The binder covers a patch of the target, a fungal rhodanese domain-containing protein, where a helix and short strands meet several loops. Leucines, a valine and a tryptophan supply nonpolar surface, with polar side chains among and around them. The binder is a helical miniprotein of 63 residues.

Target sequence: MASEPPPQQPSEPPPWWAALPEPQSSSPHVEASQVLQLLQADESARRTQQFLLVDVRRTDWEGGTISTSLNLPAQSFYHTRPVLYRLAHQAGIKQIIFYCGSSNGRGPRCAGWMQDYLNEVGEKNITVLVLKGGIKGWQRTYGGKLMDNYDEKAWAEVSK

Starting binder sequence: QYFKITKAIYKFLEEGKAHKLLNNPKILRLFRKLIKKVNEGKISIEEMKKIVKKEYEKIKKEQ

Co-folded model of the target and the binder:
């Protein structure tokens, strides 16, 4: 109750984010089909893109990532928000789309943290989104389509 | 290890004029392939930097 301390012999360590602020923002989800459209439009039009995919999985990008993703582990992301903002702004990025395995934990948390930072600095022209279903949803729907370093063996092991 | 990889990514992006790299799908895909090799210990961060810089200069000359 008070302070919710672990038992004298805790069965679990605290979550990796326990000492960090709770995100105050929530970010809308984007469907995998919408991300597919973004990737296909950029490939055919200009060779540049105004969105940035951020895969916040730790080192479990095994099996591959959605094409053009930047890997920034969630565990080391919070304090790097100002750097990501500066770089994305300079690059003309208008959408930052976070994802993890299922986009139920790490992805939304990092997106909320990023949105909180954008609010703090008054940035209103960058949209922060979460890929609904994460990389698992992408793979289930599209297989290895538009994935970098795709490894079918890794996905066969997950299905066991 | 992920703090180390995160630091290397940001340092590279800042040194490589990130405003030119983050909007370039070809460079992003190359960077991803190389950072995976760095994480696996197959190449060094400095080797990665050299490879990406060379590719960026090649692309710049084609414009």
């Amino acid at each position: 109750m008070a302070s919710e301390p672990p038992p004298q012999q805790p069965s679990e360590p605290p979550p990796w984010w326990a000492a960090l602020p709770e995100p105050q923002s929530s970010s809308p989800h984007v469907e995998a089909s919408q991300v597919l459209q973004l990737l296909q439009a950029d490939e055919s039009a200009r060779r540049t893109q105004q969105f940035l995919l951020v895969d916040v999985r730790r080192t479990d990008w095994e099996g591959g990532t959605i094409s053009t993703s930047l890997n920034l582990p969630a565990q080391s992301f919070y304090h790097t928000r100002p750097v990501l903002y500066r770089l994305a702004h300079q690059a003309g990025i208008k959408q930052i789309i976070f994802y993890c395995g299922s986009s139920n934990g790490r992805g939304p948390r990092c997106a909320g943290w990023m949105q909180d930072y954008l609010n703090e600095v008054g940035e209103k022209n960058i949209t922060v989104l979460v890929l609904k279903g994460g990389i698992k949803g992408w793979q289930r729907t599209y297989g290895g389509k538009l994935m970098d370093n795709y490894d079918e063996k890794a996905w066969a092991e997950v299905s066991k | 290890q992920y703090f180390k990889i995160t630091k290397a990514i940001y340092k590279f992006l800042e040194e490589g004029k990130a405003h030119k790299l983050l909007n370039n799908p070809k460079i992003l895909r190359l960077f991803r392939k190389l950072i995976k090799k760095v994480n696996e210990g197959k190449i060094s961060i400095e080797e990665m930097k050299k490879i990406v810089k060379k590719e960026y200069e090649k692309i710049k000359k084609e414009q």

Every structure here is a computed model, and every binding outcome is a prediction drawn from such models, not a measurement. Each design mutates the current lead, initially the starting binder, and is compared with it.

Introduced into this binder, aspartate in place of Pro25 is a predicted setback for binding. The proline, early in the third helix, rests against the target's Thr48, Gln49 and Thr68. The variant has no reliable placement on the target, perhaps because a charged group cannot replace a compact ring that also stiffens the backbone.

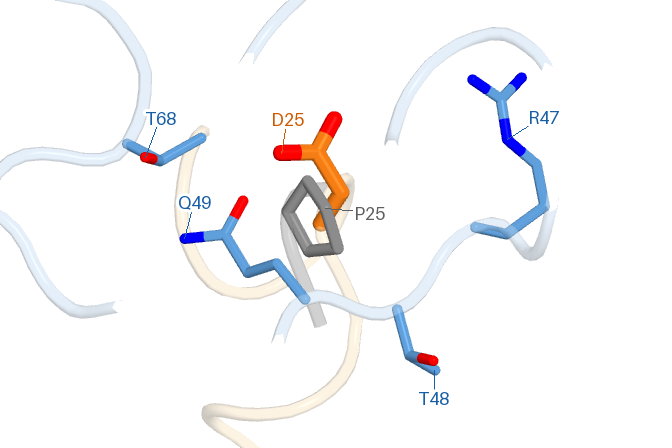
Aspartate in place of Pro25, overlaid on the earlier pose near target Arg47, Thr48, Gln49 and Thr68, with the old side chain gray, the new one orange and target residues blue. These views use one predicted model apiece and draw its polar contacts as dashes; a bond that most other predictions lack is treated as absent in the text.

The design with isoleucine in place of Leu28 is predicted to lose affinity. This third-helix leucine lies against the target's Thr68. Isoleucine is equally large but branches nearer the backbone, which this interface may not accommodate; the modelled complex is too uncertain to say.

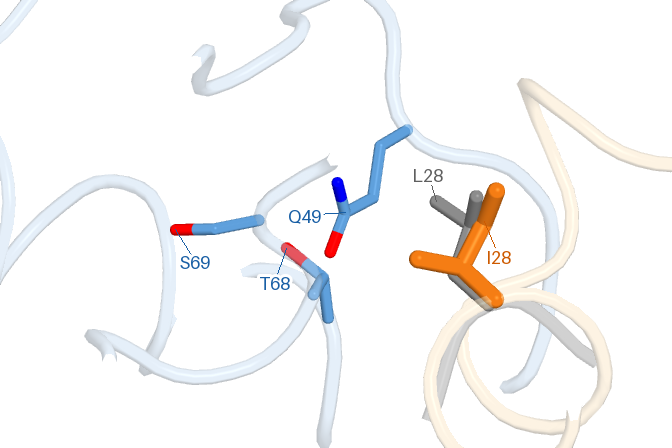
Isoleucine in place of Leu28, near target Gln49, Thr68 and Ser69.

With tyrosine in place of Glu14 and arginine in place of Leu22, predicted affinity falls sharply. Glu14, in the first helix, forms a salt bridge with the target's Arg86, while Leu22, in the second, touches target Leu52 and Leu87. No dependable pose emerges. Removing a charge pair or putting a charge among leucines could each do harm, and the design cannot separate them.

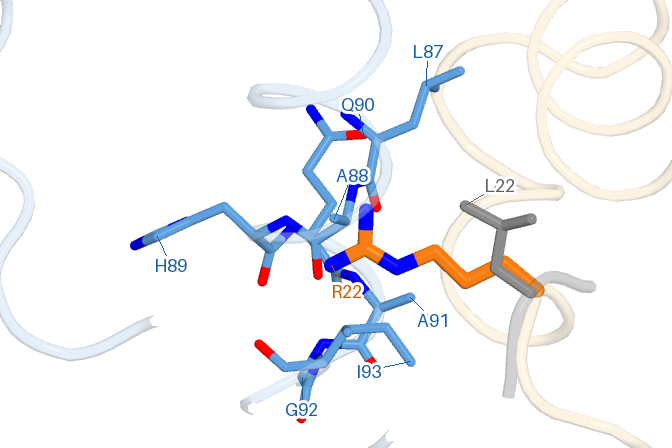
Arginine in place of Leu22, overlaid on the earlier pose near target Leu87, Gln90, Ala91 and Ile93.

Carrying methionine in place of Phe3, the binder is expected to bind about as well. Both side chains reach from the first helix to the target's Ser76, so this contact seems not to need an aromatic ring. The current lead keeps its phenylalanine.

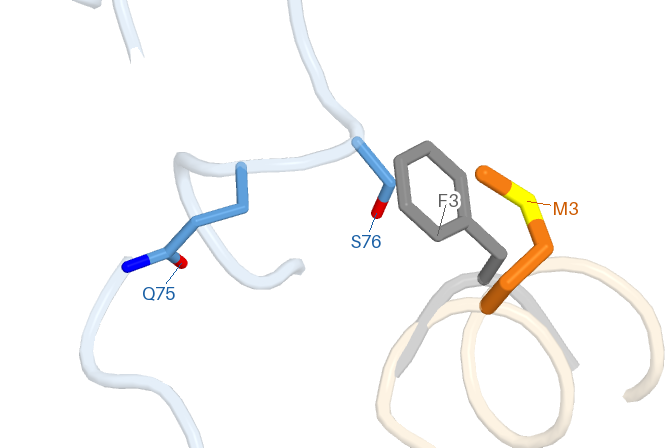
Methionine in place of Phe3, near target Gln75 and Ser76.

Histidine in place of Leu13 is a setback for predicted binding. Leu13, in the first helix, meets the target's Leu87, and the variant's position on the target is unresolved. A polar ring is probably a poor partner for that leucine.

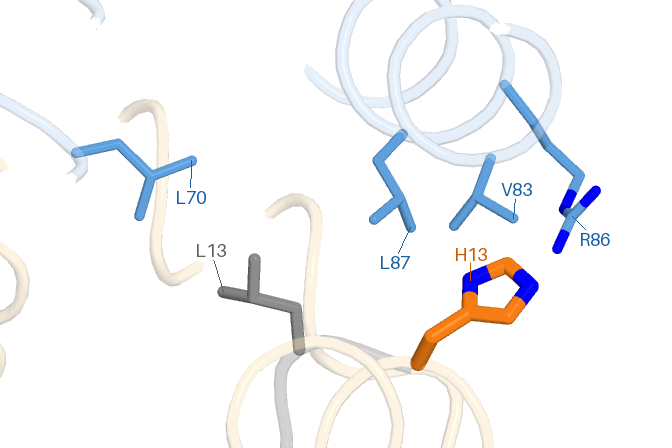
Histidine in place of Leu13, overlaid on the earlier pose near target Leu70, Val83, Arg86 and Leu87.

The variant with glutamate in place of Pro25 shows a large drop in computed affinity. Again, no trustworthy arrangement succeeds the proline's packing against target Thr48, Gln49 and Thr68. Acids of both lengths fare badly, suggesting that the charge, the loss of the ring, or both are responsible.

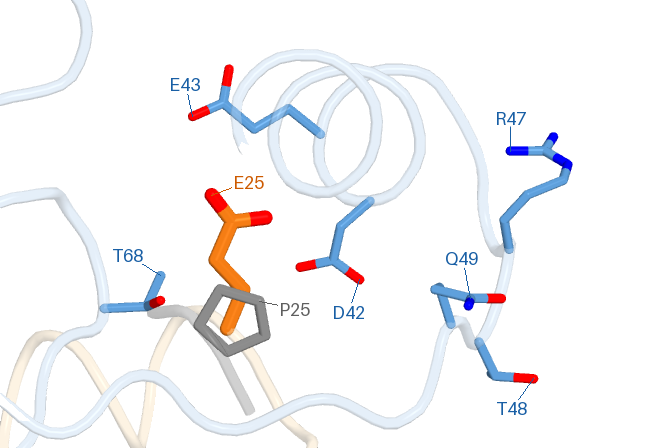
Glutamate in place of Pro25, near target Asp42, Glu43, Arg47, Thr48, Gln49 and Thr68.

When the binder takes valine in place of Ile9 and aspartate in place of Pro25, its predicted affinity falls steeply. Ile9, in the first helix, contacts the target's Leu72, and the variant cannot be placed with confidence. The aspartate alone costs less, so shortening this nonpolar side chain may add to the loss.

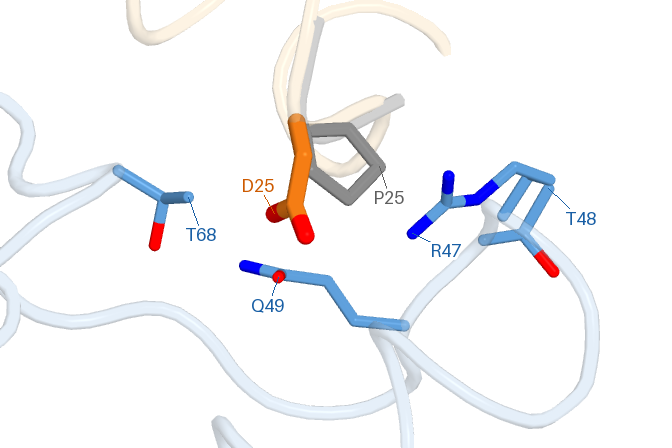
Aspartate in place of Pro25, overlaid on the earlier pose near target Arg47, Thr48, Gln49 and Thr68.

With isoleucine in place of Lys36, the binder is expected to bind better. The lysine, in the third helix, only grazes the target's Trp61 and Asn149, whereas isoleucine settles against Asn149. A compact nonpolar side chain likely fills this spot better than a flexible, charged one. This design becomes the current lead.

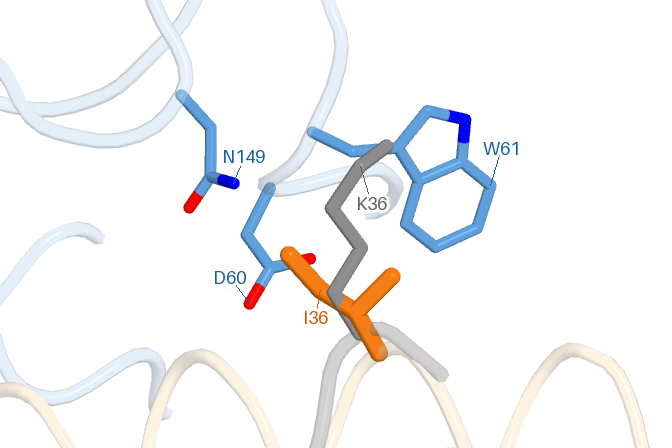
Isoleucine in place of Lys36, near target Asp60, Trp61 and Asn149.

Introduced together, leucine in place of Phe3 and tyrosine in place of Thr6 are a large predicted improvement. The binder shifts, and position 3 trades the target's Ser76 for His79 and Thr80. In the lead going into this design, Thr6 merely brushes target Leu72, Pro73 and Ser76. Tyrosine lies against Leu72 and Thr80 and hydrogen bonds to the backbone of target Asn71, a combination suited to a ring with a hydroxyl tip.

The neighbors adjust too: binder Tyr2 moves from target Arg58 to Leu72, and binder Tyr10 leaves Leu72 and Thr80, gaining Arg86 and Gln90. Neither mutation can be credited alone, and both enter the current lead.

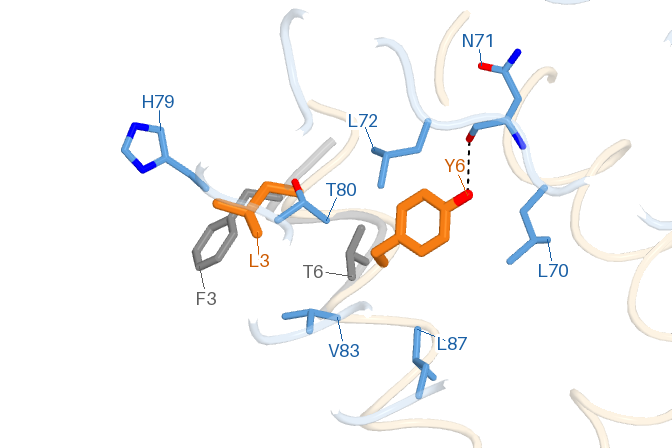
Tyrosine in place of Thr6 and leucine in place of Phe3, with the old binder overlaid on the new pose, near target Asn71, Leu72, His79 and Thr80.

Aspartate in place of Tyr2 is predicted to be strongly affinity-reducing. The tyrosine covers the target's Leu72 and Pro73. Aspartate keeps Pro73 and forms a salt bridge with target Arg58, but the binder shifts, Leu3 loses target His79 and Thr80, and Tyr6 loses its backbone hydrogen bond. The new charge pair apparently cannot repay losing a ring that helps seat the first helix.

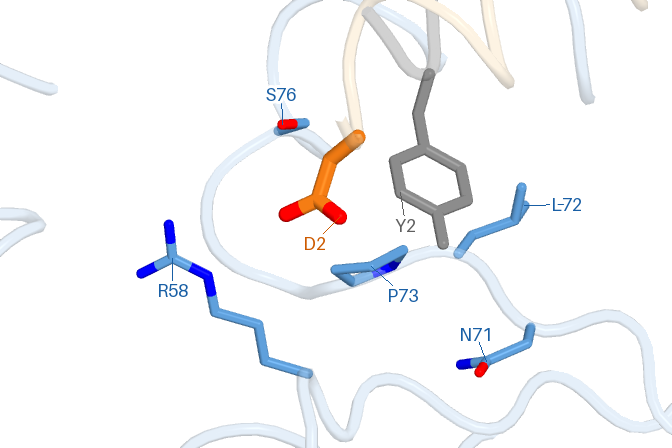
Aspartate in place of Tyr2, near target Arg58, Leu72, Pro73 and Ser76.

With lysine in place of His19, modelled affinity holds steady. The second-helix histidine touches and hydrogen bonds to the target's Gln90; lysine keeps only the packing. Elsewhere, binder Arg29 leaves target Thr68 and nears the like-charged Arg46. The hydrogen bond seems dispensable, but without a gain the mutation is not kept.

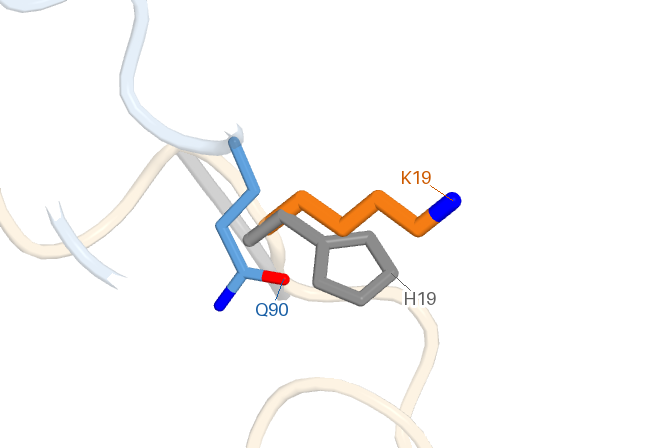
Lysine in place of His19, beside target Gln90.

Given isoleucine in place of Leu28, the current lead is expected to bind about the same. Leucine now contacts target Gln49, Leu52, Thr68 and Leu70, and isoleucine retains all but Leu52. Binder Arg29 gains a hydrogen bond to target Ser67, while His19 loses its bond to Gln90. This broader seat may be more forgiving than the one in the starting binder. Leucine stays.

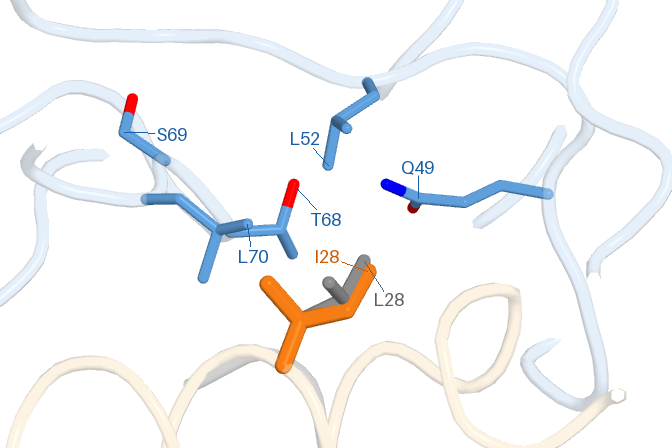
Isoleucine in place of Leu28, near target Gln49, Leu52, Thr68 and Leu70.

Aspartate in place of Asn23 is a major setback for predicted binding. This second-helix asparagine touches the target's Thr48, pairs backbone to backbone with Gln49, and hydrogen bonds to the backbone of Ala91. The variant finds no convincing pose. Aspartate has nearly the same shape but lacks the amide's hydrogen bond donor, so it would probably face a backbone oxygen with a negative charge.

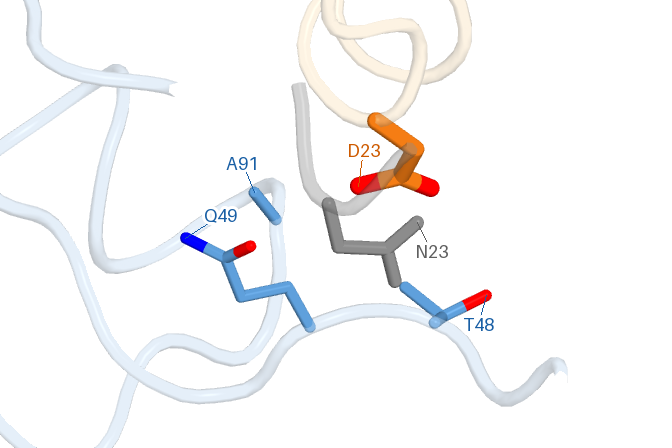
Aspartate in place of Asn23, near target Thr48, Gln49 and Ala91.

The design with histidine in place of Tyr6 loses much of its predicted affinity. Tyrosine's contacts with target Asn71, Leu72 and Thr80 give way to packing on Pro73 and a hydrogen bond to Ser76. As the binder shifts, Tyr2 loses target Leu72 and Leu3 loses His79 and Thr80. The shorter, more polar ring seems unable to hold the helix in position.

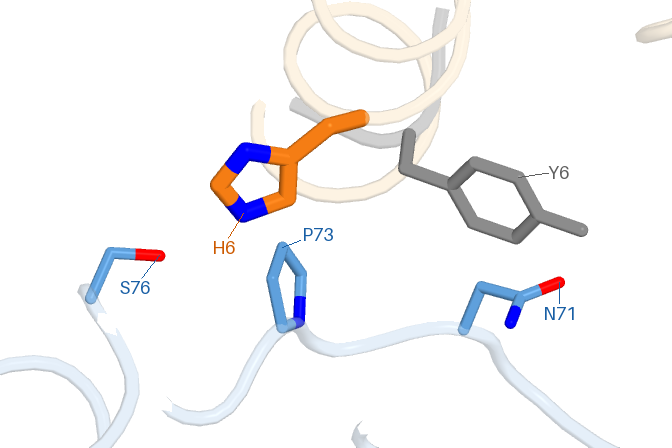
Histidine in place of Tyr6, with the old binder overlaid on the new pose, near target Asn71, Pro73 and Ser76.

Modified with tyrosine in place of Arg32, the binder falls far in computed affinity. In the current lead, this third-helix arginine forms a salt bridge with the target's Asp60, touches Thr65 and hydrogen bonds to Asn149. The variant's placement is unreliable. A rigid, neutral ring presumably cannot serve a polar site that suits arginine's charge and multiple donors.

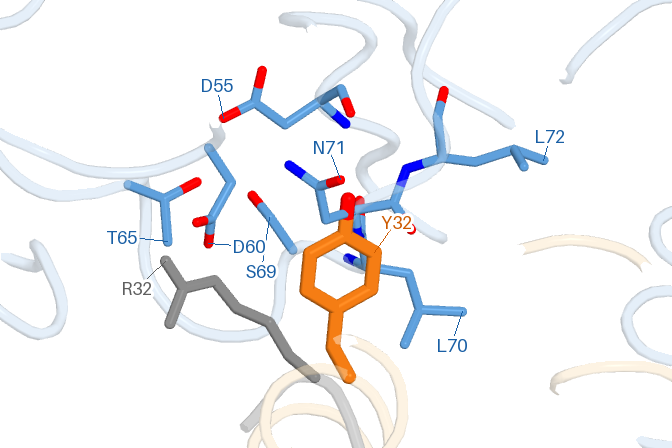
Tyrosine in place of Arg32, overlaid on the earlier pose near target Asp60, Thr65 and Asn71.

With valine in place of Phe12, the binder is predicted to bind better. Neither side chain makes a lasting contact with the target from this first-helix position, although binder Arg29 gains a hydrogen bond to target Ser67. The contacts do not really explain the gain, which might arise from how the binder's own helices fit together. This design becomes the current lead.

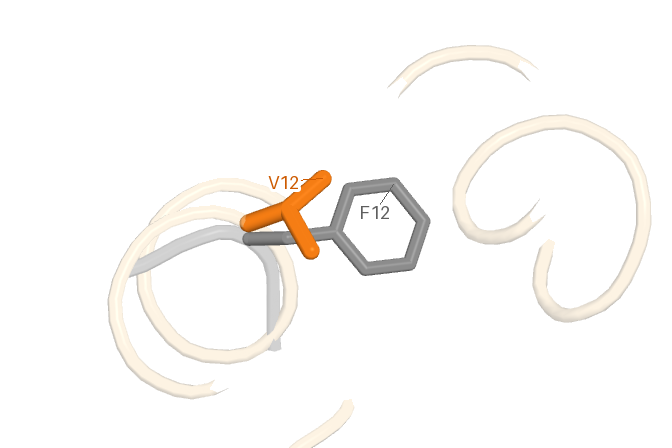
Valine in place of Phe12, with no target residue close enough to be drawn.

Introduced into this lead, isoleucine in place of Leu28 is neutral for predicted binding. Both residues lie against target Gln49, Thr68 and Leu70, so they appear interchangeable in this setting. Leucine is retained.

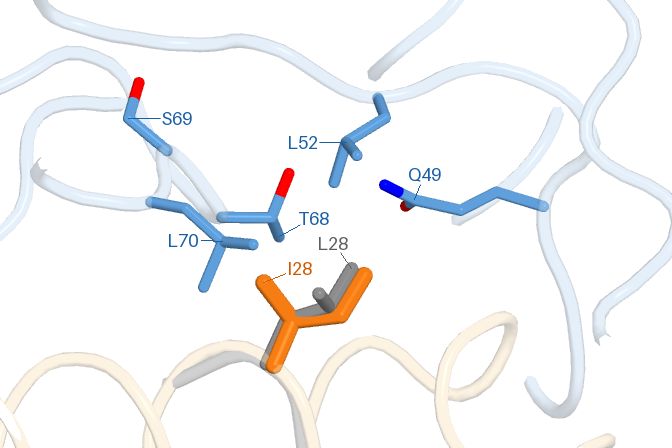
Isoleucine in place of Leu28, near target Gln49, Leu52, Thr68 and Leu70.

Combining aspartate in place of Tyr2 with leucine in place of Ile35 greatly reduces predicted affinity. Position 2 loses the target's Leu72, though it keeps Pro73 and hydrogen bonds to Ser76. Either residue at third-helix position 35 only skims target Leu70. The binder shifts, again breaking Leu3's packing and Tyr6's bond to target Asn71. Aspartate does similar damage alone, making it the likelier cause.

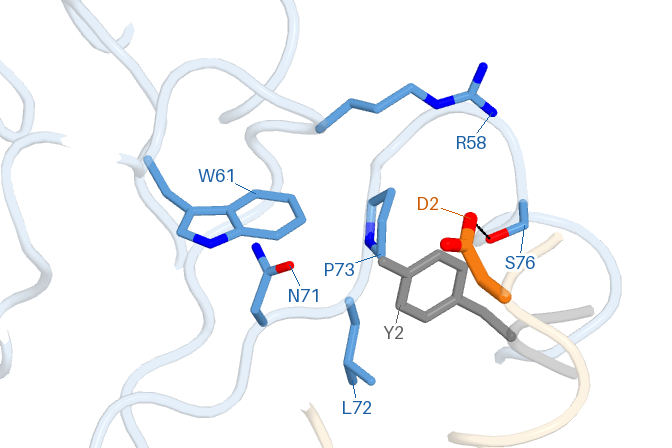
Aspartate in place of Tyr2, near target Arg58, Leu72, Pro73 and Ser76.

With valine in place of Leu13 and lysine in place of His19, modelled affinity holds steady. Leu13 by now has little contact with the target's Leu87, and valine meets Gln90 instead, while lysine loosens position 19's hold on that glutamine. Binder Tyr10 loses its hydrogen bond to Gln90, the Lys20 backbone gains one, and Tyr6 and Ile9 pick up target Leu70 and Leu87, respectively. These exchanges may cancel out, and neither mutation is kept.

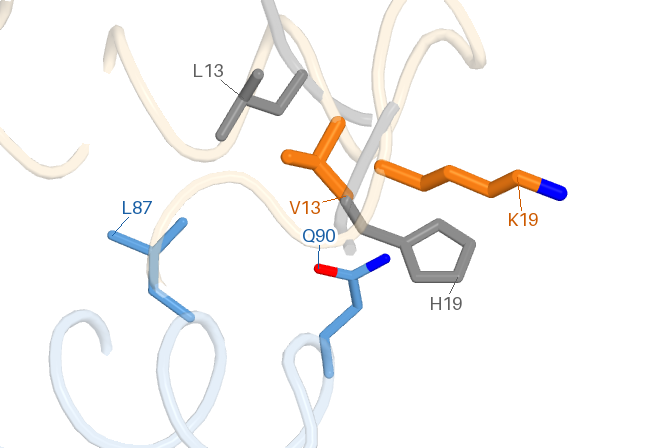
Lysine in place of His19 and valine in place of Leu13, near target Leu87 and Gln90.

The best design overall carries leucine in place of Phe3, tyrosine in place of Thr6, valine in place of Phe12 and isoleucine in place of Lys36. It is predicted to bind far better than the starting binder, with a confidently modelled interface.

Final binder sequence: QYLKIYKAIYKVLEEGKAHKLLNNPKILRLFRKLIIKVNEGKISIEEMKKIVKKEYEKIKKEQ

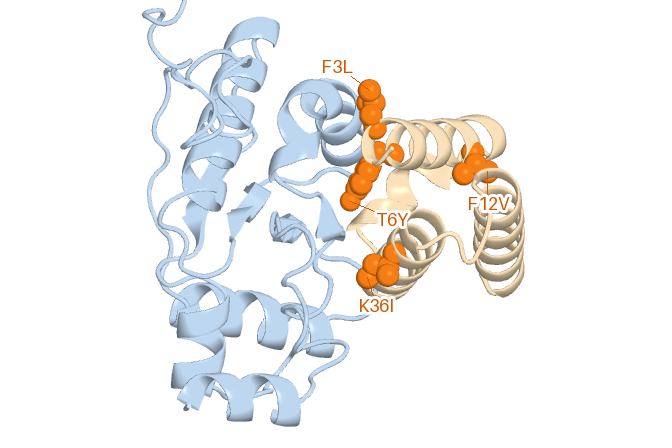
The whole final complex, with the target pale blue, the binder pale orange and the side chains that differ from the start as orange spheres.

Against this target, the predictions favor a first helix seated by tyrosines at binder positions 2 and 6. Both cover target Leu72, and Tyr6 reaches the Asn71 backbone, while Leu3 meets target His79 and Thr80. Binder Tyr10 and Leu22, neither tested alone, cover target Leu87.

Further along, the models favor Asn23's neutral amide against the target backbone, Pro25 beside target Thr48 and Gln49, and leucine at 28, with isoleucine tolerated in the later leads. Binder Arg32 serves the polar site around target Thr65, and Arg29 pairs with target Asp148. Position 36 prefers isoleucine to lysine, finally resting on target Trp61, and position 12 prefers valine to phenylalanine away from the interface. Position 19 accepts histidine or lysine.

The predictions argue against acids at binder positions 2, 23 and 25, histidine at 6 or 13, and tyrosine at 32. They also suggest that a new salt bridge or hydrogen bond is a poor trade when it unseats the first helix.